A nanobody against a bacterial acyl carrier protein

The site on this bacterial acyl carrier protein mixes acidic side chains and exposed backbone with nonpolar helical surface. A binder has to cover the greasy parts without leaving the neighbouring polar groups buried and unpartnered. All structures and binding outcomes described here were predicted, and none was measured.

Target sequence: MGNNKSLFLENRIKIIIAGALCIEKDKVKNDALLDKDLGADYLDKAIIQMNLEDEFCIVIPDKDIADKNKVSEIVDYIKKRTHVTVSR

Starting nanobody: QVQLVESGGGSVQAGGSLRLSCAASGVTSNVPRQGWFRQAPGKQREFVAAILRMTGSPYYADSVKGRFTITRDNAKNTMYLQMDSLKPEDTAVYYCNAVRRPDGGEREDYWGQGTQVTVSS

Predicted structure:
Amino acid sequence: MGNNKSLFLENRIKIIIAGALCIEKDKVKNDALLDKDLGADYLDKAIIQMNLEDEFCIVIPDKDIADKNKVSEIVDYIKKRTHVTVSR
Amino acid sequence: QVQLVESGGGSVQAGGSLRLSCAASGVTSNVPRQGWFRQAPGKQREFVAAILRMTGSPYYADSVKGRFTITRDNAKNTMYLQMDSLKPEDTAVYYCNAVRRPDGGEREDYWGQGTQVTVSS
């Protein structure tokens, strides 16, 4: 039996990325690069960051996310932040 | 494939208001982001405001937050920038921009020809 919390979180992150780029969610694969594979520019990345902050109710310092370009890196970062900073 | 025409620029005294319009025509499907950029003489083009087509959510440069408002009228296929509390530092040529992502194609950027905004002391 899998852990549905992790899959649910990953899905929310991918919806945010797909929505900001106006692409099909299925194109947002874990190994995809935001710039090279999904066509994001610097403004798209800033918008994704702001939408992630709003969705998960966190503040993401630029230094934490500036060099993350792979979808799985973003997913792993948010998983870490929501397990550490969110009290359930 | 996308044509963008700006209007509404002009001269105004500091503290005044202007409203820019950007009418889009041609192939307007698959346009996830539209926005405004500006360029003062001798400076690089800088981001002003953007709006996402899917959500209608606006985004602003820090220098204009609280003073500028971006909106979109889907029926007229027109984007607006309401500029209030204008400062001399807002003097620039303002360009509208559209980002198009055709299915199976590469990202395309479209730009209008620009409209001059001049804010005098």
């Amino acid at each position: 039996m899998g852990n549905n919390k992790s899959l649910f979180l990953e899905n929310r992150i991918k919806i945010i990325i797909a929505g900001a780029l106006c692409i099909e969610k299925d194109k947002v694969k874990n190994d995809a690069l935001l710039d090279k594979d999904l066509g994001a520019d610097y403004l798209d990345k800033a918008i994704i960051q702001m939408n992630l902050e709003d969705e998960f109710c966190i503040v993401i310092p630029d230094k934490d996310i500036a060099d993350k370009n792979k979808v799985s890196e973003i997913v792993d970062y948010i998983k870490k932040r929501t397990h550490v900073t969110v009290s359930r | 494939q996308v044509q963008l025409v700006e209007s509404g620029g002009g001269s105004v005294q500091a503290g005044g208001s202007l409203r820019l319009s950007c009418a889009a025509s041609g192939v307007t499907s698959n346009v996830p982001r539209q926005g405004w950029f500006r360029q003062a003489p001798g400076k690089q083009r800088e981001f002003v405001a953007a709006i996402l087509r899917m959500t209608g959510s606006p985004y602003y440069a820090d220098s204009v937050k609280g003073r500028f408002t971006i909106t979109r009228d889907n029926a007229k296929n027109t984007m607006y920038l309401q500029m209030d509390s204008l400062k001399p530092e807002d003097t620039a040529v303002y360009y509208c921009n559209a980002v198009r992502r055709p299915d199976g194609g590469e990202r395309e950027d479209y730009w209008g020809q620009g409209t001059q905004v001049t804010v005098s002391s």

Residues are numbered sequentially along each chain, not by an antibody scheme. In the starting model, the binder's Arg33 (CDR1) and Arg107 (CDR3) formed salt bridges with target Asp41 and Asp44. Binder Arg101 (CDR3) also paired with Asp44 and hydrogen-bonded to the backbone of target Leu21 and Gly39. Pro32 (CDR1), Phe47 (framework) and Leu52, Met54 and Tyr59 (CDR2) supplied the binder's main nonpolar contacts. Each candidate was made from the best design so far, its parent, and compared with it.

Following the swap of arginine 33 to glutamate, the binder was predicted to bind far more weakly. Arg33 had paired with target Asp41 and Asp44 while resting against Leu43. The candidate could not be placed reliably, probably because it had lost those salt bridges and set an acid opposite two others.

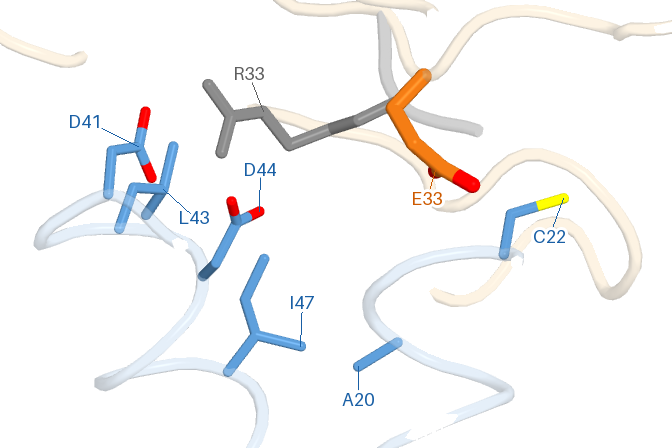
Arginine 33 to glutamate, overlaid on the parent's pose near target Asp41, Leu43 and Asp44, with the old side chain gray, the new one orange and target residues blue. Here and below, any dashes link polar atoms that lie close in one sampled model; a bond that most other predictions lack is treated as absent in the text.

Swapping leucine 52 to valine, tyrosine 59 to histidine and glycine 104 to phenylalanine gave a binder predicted to be poorer than the parent. Val52 kept target Ile47 and added Ala20, while Phe104 in CDR3 found no steady partner. His59 lay against target Ala46 and Ile47 but gave up the tyrosine's contact with Met50 and hydrogen bond to Asn51, a plausible cost of its shorter reach.

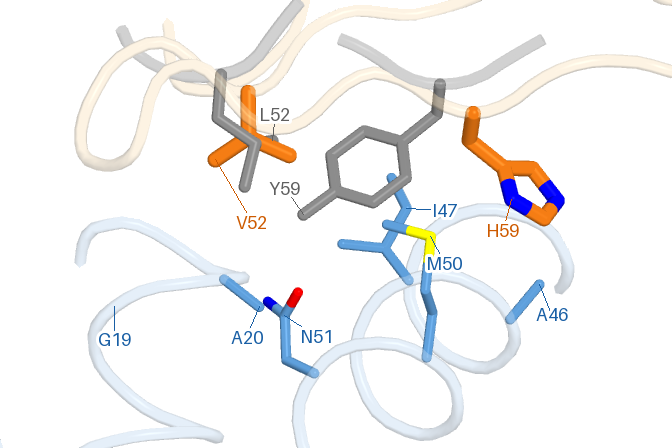
Tyrosine 59 to histidine and leucine 52 to valine, with target Ala20, Ile47, Met50 and Asn51.

The predicted effect of leucine 52 to serine, arginine 101 to lysine and arginine 107 to lysine was weaker binding. No dependable pose emerged. Serine offers target Ile47 little nonpolar surface, and lysine keeps arginine's charge without its broad array of hydrogen-bond donors, so either kind of change may have mattered.

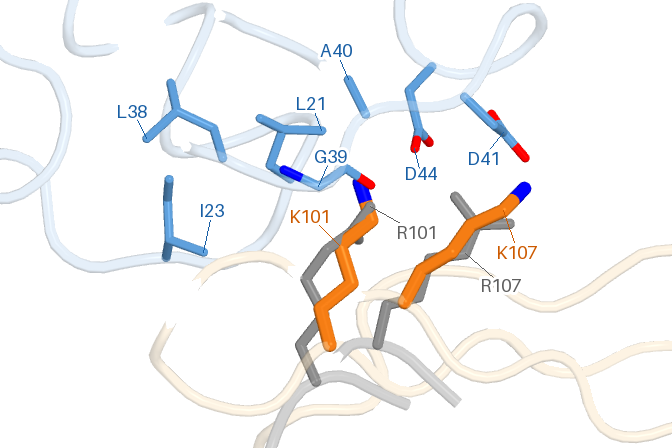
Arginines 101 and 107 to lysine, overlaid on the parent's pose near target Leu21, Gly39, Asp41 and Asp44.

Introducing methionine 54 to valine, arginine 101 to isoleucine and arginine 107 to asparagine was expected to lower binding sharply. The complex was left uncertain. Both CDR3 arginines facing the target's aspartates were gone, and the side chain that had covered target Gly19 and Cys22 was shortened.

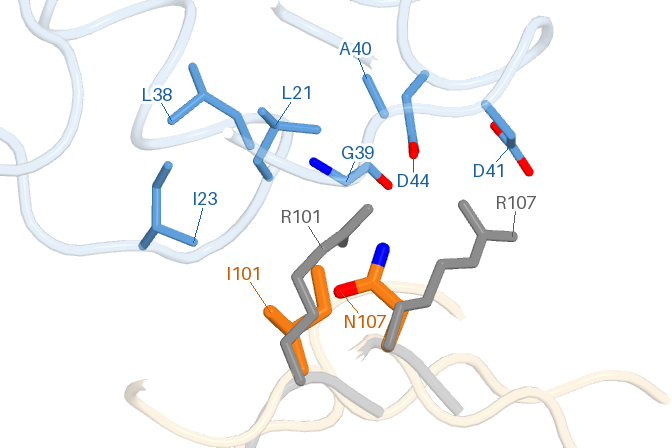
Arginine 101 to isoleucine and arginine 107 to asparagine, overlaid on the parent's pose near target Gly39, Asp41 and Asp44.

With arginine 101 to leucine alone, the modelled interaction was severely undermined and had no clear geometry. Leucine can neither donate side-chain hydrogen bonds to the backbone of target Leu21 and Gly39 nor pair with Asp44, which suggested that this position needed a polar tip.

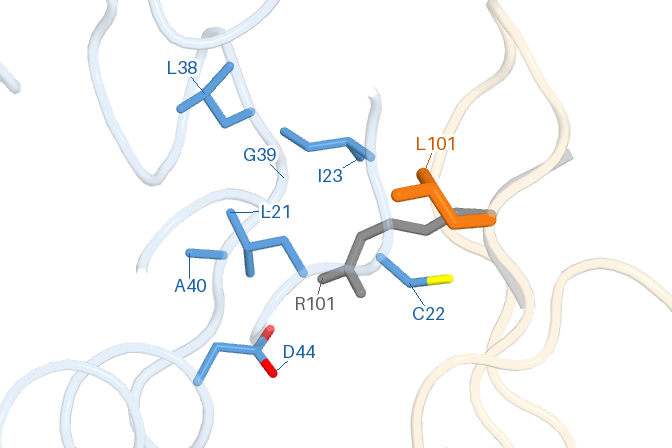
Arginine 101 to leucine, overlaid on the parent's pose near target Leu21, Gly39 and Asp44.

After methionine 54 to tyrosine, tyrosine 59 to asparagine and aspartate 103 to tryptophan, predicted binding was much weaker. No reliable pose was found. Binder Asp103 in CDR3 had made no steady contact, whereas the CDR2 swaps put a rigid ring by target Gly19 and Cys22 and withdrew one from Ile47 and Met50. Their shares could not be separated.

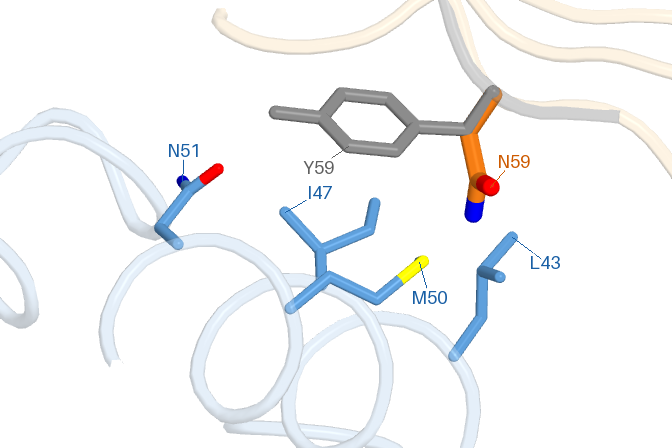
Tyrosine 59 to asparagine, overlaid on the parent's pose near target Ile47, Met50 and Asn51.

The candidate with proline 32 to isoleucine, arginine 33 to lysine and arginine 107 to lysine was expected to be a poorer binder. Its placement was uncertain although its charge was unchanged. Lysine may have matched target Asp41 and Asp44 less well, or replacing the proline beside target Leu21 and Cys22 may have loosened CDR1.

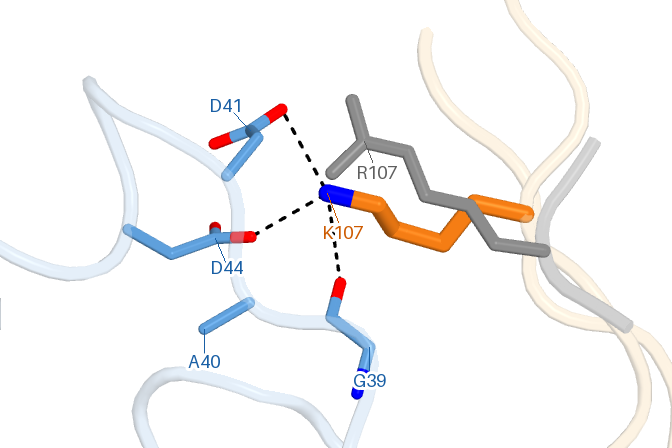
Arginine 107 to lysine, with target Gly39, Asp41 and Asp44.

The predicted effect of leucine 52 to proline, arginine 101 to glycine and arginine 107 to lysine was a weakening of binding. Pro52 still met target Ile47, but Gly101 only grazed Leu21, and Lys107 brushed Asp41 without a salt bridge. The binder shifted, and its Tyr59 lost the hydrogen bond to target Asn51. New contacts with target Leu21, Leu43 and Ile47 apparently did not compensate.

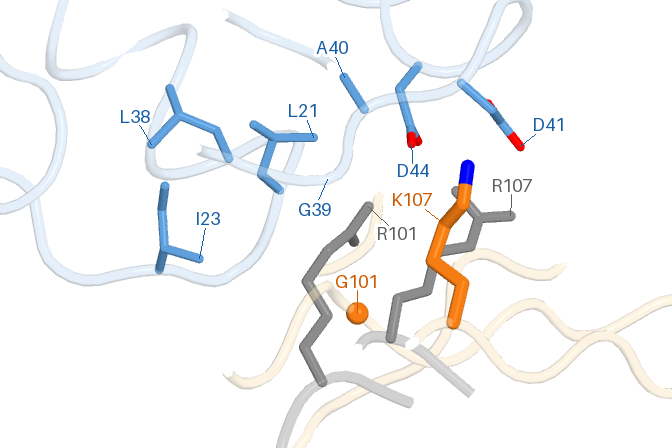
Arginine 107 to lysine and arginine 101 to glycine, with target Leu21, Gly39, Asp41 and Asp44.

Introducing arginine 101 to tyrosine lowered predicted binding. Tyr101 lay against target Gly39 and hydrogen-bonded to Asp44, but the charge and the backbone hydrogen bonds were lost. That remaining polar contact may explain why it fared less badly than leucine.

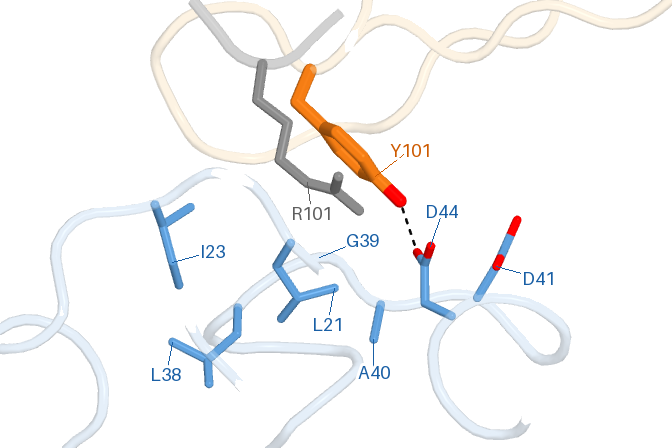
Arginine 101 to tyrosine, with target Leu21, Gly39 and Asp44.

Owing to arginine 33 to aspartate, the computed interaction was badly undermined. As with glutamate, no convincing pose remained, consistent with an acid replacing the partner of target Asp41 and Asp44.

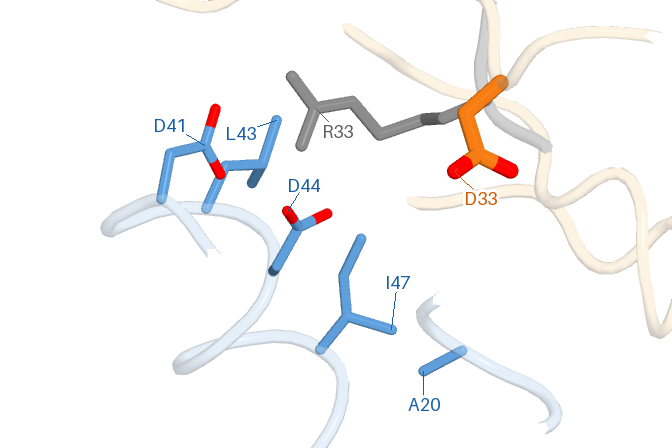
Arginine 33 to aspartate, overlaid on the parent's pose near target Asp41, Leu43 and Asp44.

Following arginine 33 to leucine, the binder was expected to bind far more weakly. It again lacked a settled pose. Leucine is neutral and could in principle suit target Leu43, so repulsion alone seemed insufficient to explain the losses at this position. The missing salt bridges were the common factor.

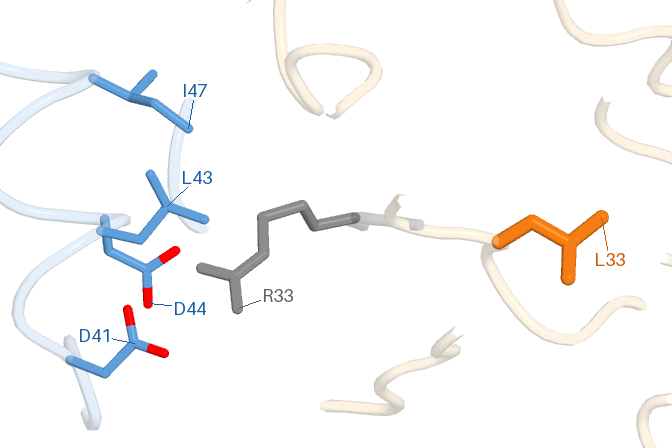
Arginine 33 to leucine, overlaid on the parent's pose near target Asp41, Leu43 and Asp44.

Proline 32 to isoleucine, leucine 52 to phenylalanine and arginine 101 to lysine together made a binder predicted to be much poorer. The pose was unresolved. Crowding at target Ile47, altered contact with Leu21 and Cys22, and poorer backbone hydrogen bonding were all possible causes.

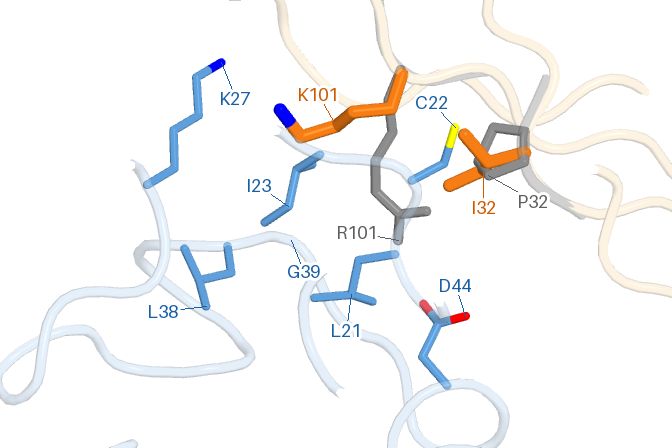
Arginine 101 to lysine and proline 32 to isoleucine, overlaid on the parent's pose near target Leu21, Cys22, Gly39 and Asp44.

The computed effect of arginine 33 to tryptophan was far weaker binding. This candidate also had no trustworthy placement. A large ring with a hydrogen-bond donor apparently could not stand in for a positive charge at target Asp41 and Asp44.

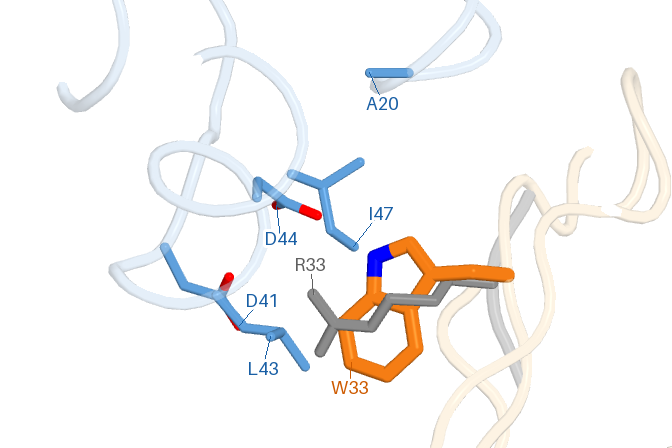
Arginine 33 to tryptophan, overlaid on the parent's pose near target Asp41, Leu43 and Asp44.

Introducing proline 32 to tyrosine raised predicted binding. Tyr32 kept the contacts with target Leu21 and Cys22 and added a hydrogen bond to Asp44, while binder Arg107 lost its salt bridge to that residue. A ring tipped with a hydroxyl probably suited this boundary between nonpolar and acidic surface. This candidate became the parent.

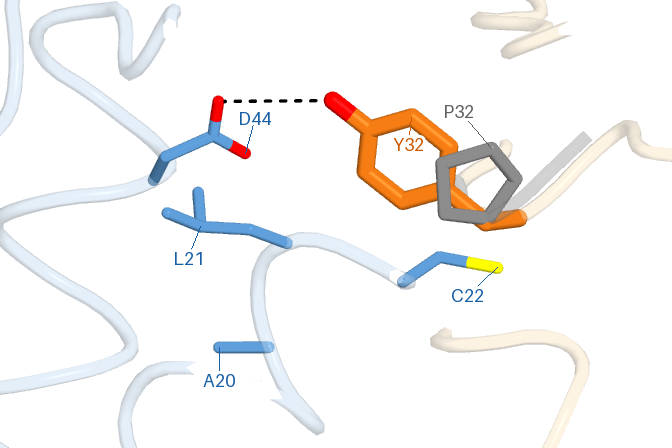
Proline 32 to tyrosine, with target Leu21, Cys22 and Asp44.

With proline 58 to threonine, glycine 104 to leucine and glycine 105 to serine, the modelled interaction was reinforced. Leu104 settled against target Ile23 and Lys27, Ser105 lightly touched Lys36, and Thr58 in CDR2 made no steady contact. Binder Arg101 gained contact with target Leu21, while binder Leu52 left Ile47. The added nonpolar surface in CDR3 was a plausible cause, though it was not isolated. All three swaps were carried forward.

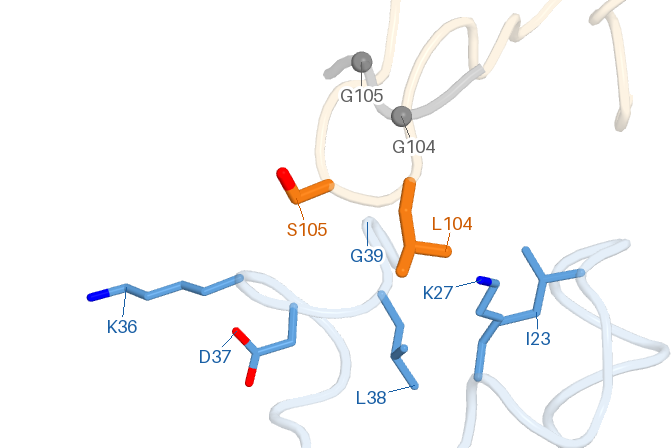
Glycine 104 to leucine and glycine 105 to serine, with the old binder overlaid on the new pose near target Ile23, Lys27 and Lys36.

After methionine 54 to tyrosine, tyrosine 59 to methionine and leucine 104 to phenylalanine, the binder was predicted to bind much more weakly. Tyr54 kept target Cys22, and Phe104 added Leu38 to the leucine's contacts. Met59 met target Ala46, Ile47 and Met50 but lost Asn51 and its hydrogen bond. That loss may have contributed, but the contacts did not account for so large a drop.

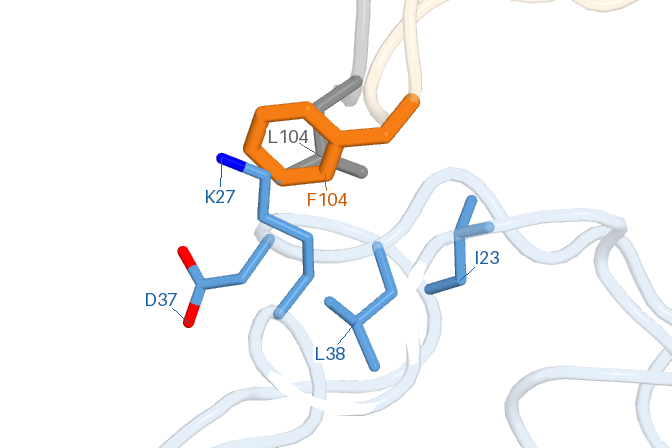
Leucine 104 to phenylalanine, with target Ile23, Lys27 and Leu38.

Swapping serine 57 to glycine, proline 102 to isoleucine and arginine 107 to threonine gave a binder predicted to be better than the parent. Neither Gly57 (CDR2) nor Ile102 (CDR3) steadily touched the target. Thr107 only skimmed target Gly39 and gave up the salt bridge to Asp41, and binder Arg101 lost its bonds to Gly39 and Asp44. Meanwhile, binder Tyr32, Leu52 and Thr55 gained contact with target Leu21, Ile47 and Gly19, respectively. The loops may have seated better, but the contacts gave no clear explanation. This candidate became the parent.

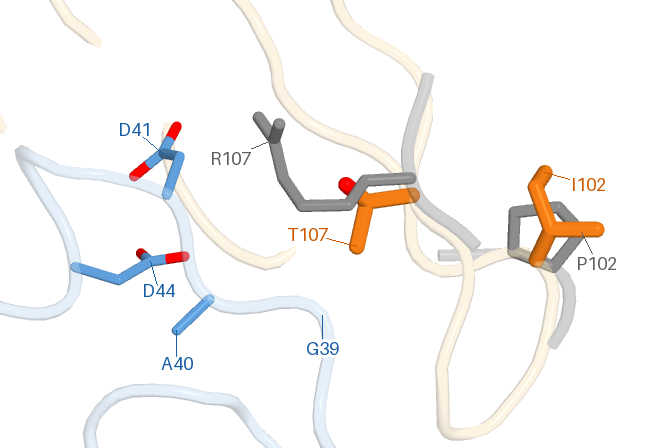
Arginine 107 to threonine and proline 102 to isoleucine, with target Gly39, Asp41 and Asp44.

The predicted effect of tyrosine 59 to threonine, leucine 104 to arginine and serine 105 to leucine was far weaker binding. No credible pose remained. The swaps removed the ring that reached target Asn51, put a positive charge where leucine had met Ile23, Lys27 and Leu38, and added bulk beside Asp37. Any of these could have been responsible.

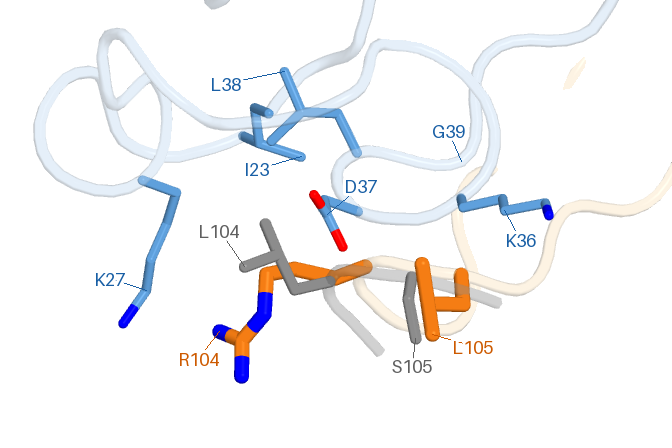
Leucine 104 to arginine and serine 105 to leucine, with target Ile23, Lys27, Asp37 and Leu38.

The best design carried Tyr32, Gly57, Thr58, Ile102, Leu104, Ser105 and Thr107. It had a confidently modelled interface and was predicted to bind far better than the start.

Final nanobody: QVQLVESGGGSVQAGGSLRLSCAASGVTSNVYRQGWFRQAPGKQREFVAAILRMTGGTYYADSVKGRFTITRDNAKNTMYLQMDSLKPEDTAVYYCNAVRRIDLSETEDYWGQGTQVTVSS

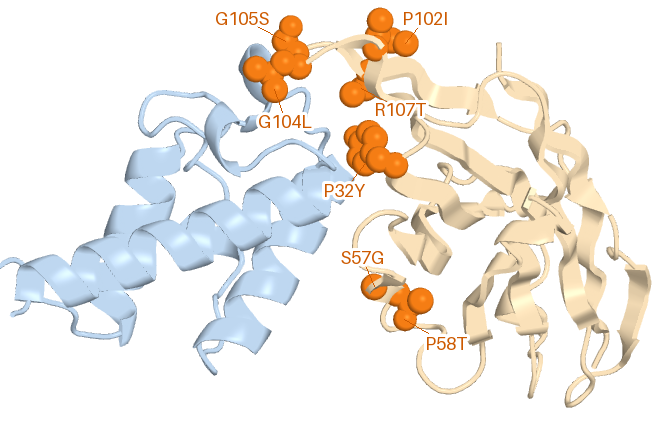
The final complex, with the target pale blue, the binder pale orange and side chains that differ from the start as orange spheres.

The predictions favored a binder with arginine at position 33, paired with target Asp41 and Asp44, and tyrosine at 32, spanning target Leu21, Cys22 and Asp44. They also favored arginine at 101, which in the final model hydrogen-bonded to the backbone of target Leu21 and Leu38. Single swaps supported each of these choices. Not every salt bridge was needed, since the best design did without Arg107.

Around this core, the favored binder placed Phe47 against target Leu43, Leu52 against Ala20 and Ile47, Met54 against Gly19 and Cys22, and Leu104 against Ile23, Lys27 and Leu38. Its Tyr59 covered target Ile47 and Met50 and hydrogen-bonded to Asn51. These preferences were less certain, because Phe47 was never varied and the others changed only in groups. The predictions argued against acidic or nonpolar residues at binder position 33 and leucine or tyrosine at 101. Every candidate that replaced Tyr59 or exchanged an interface arginine for lysine also had weaker predicted binding, though always alongside other swaps.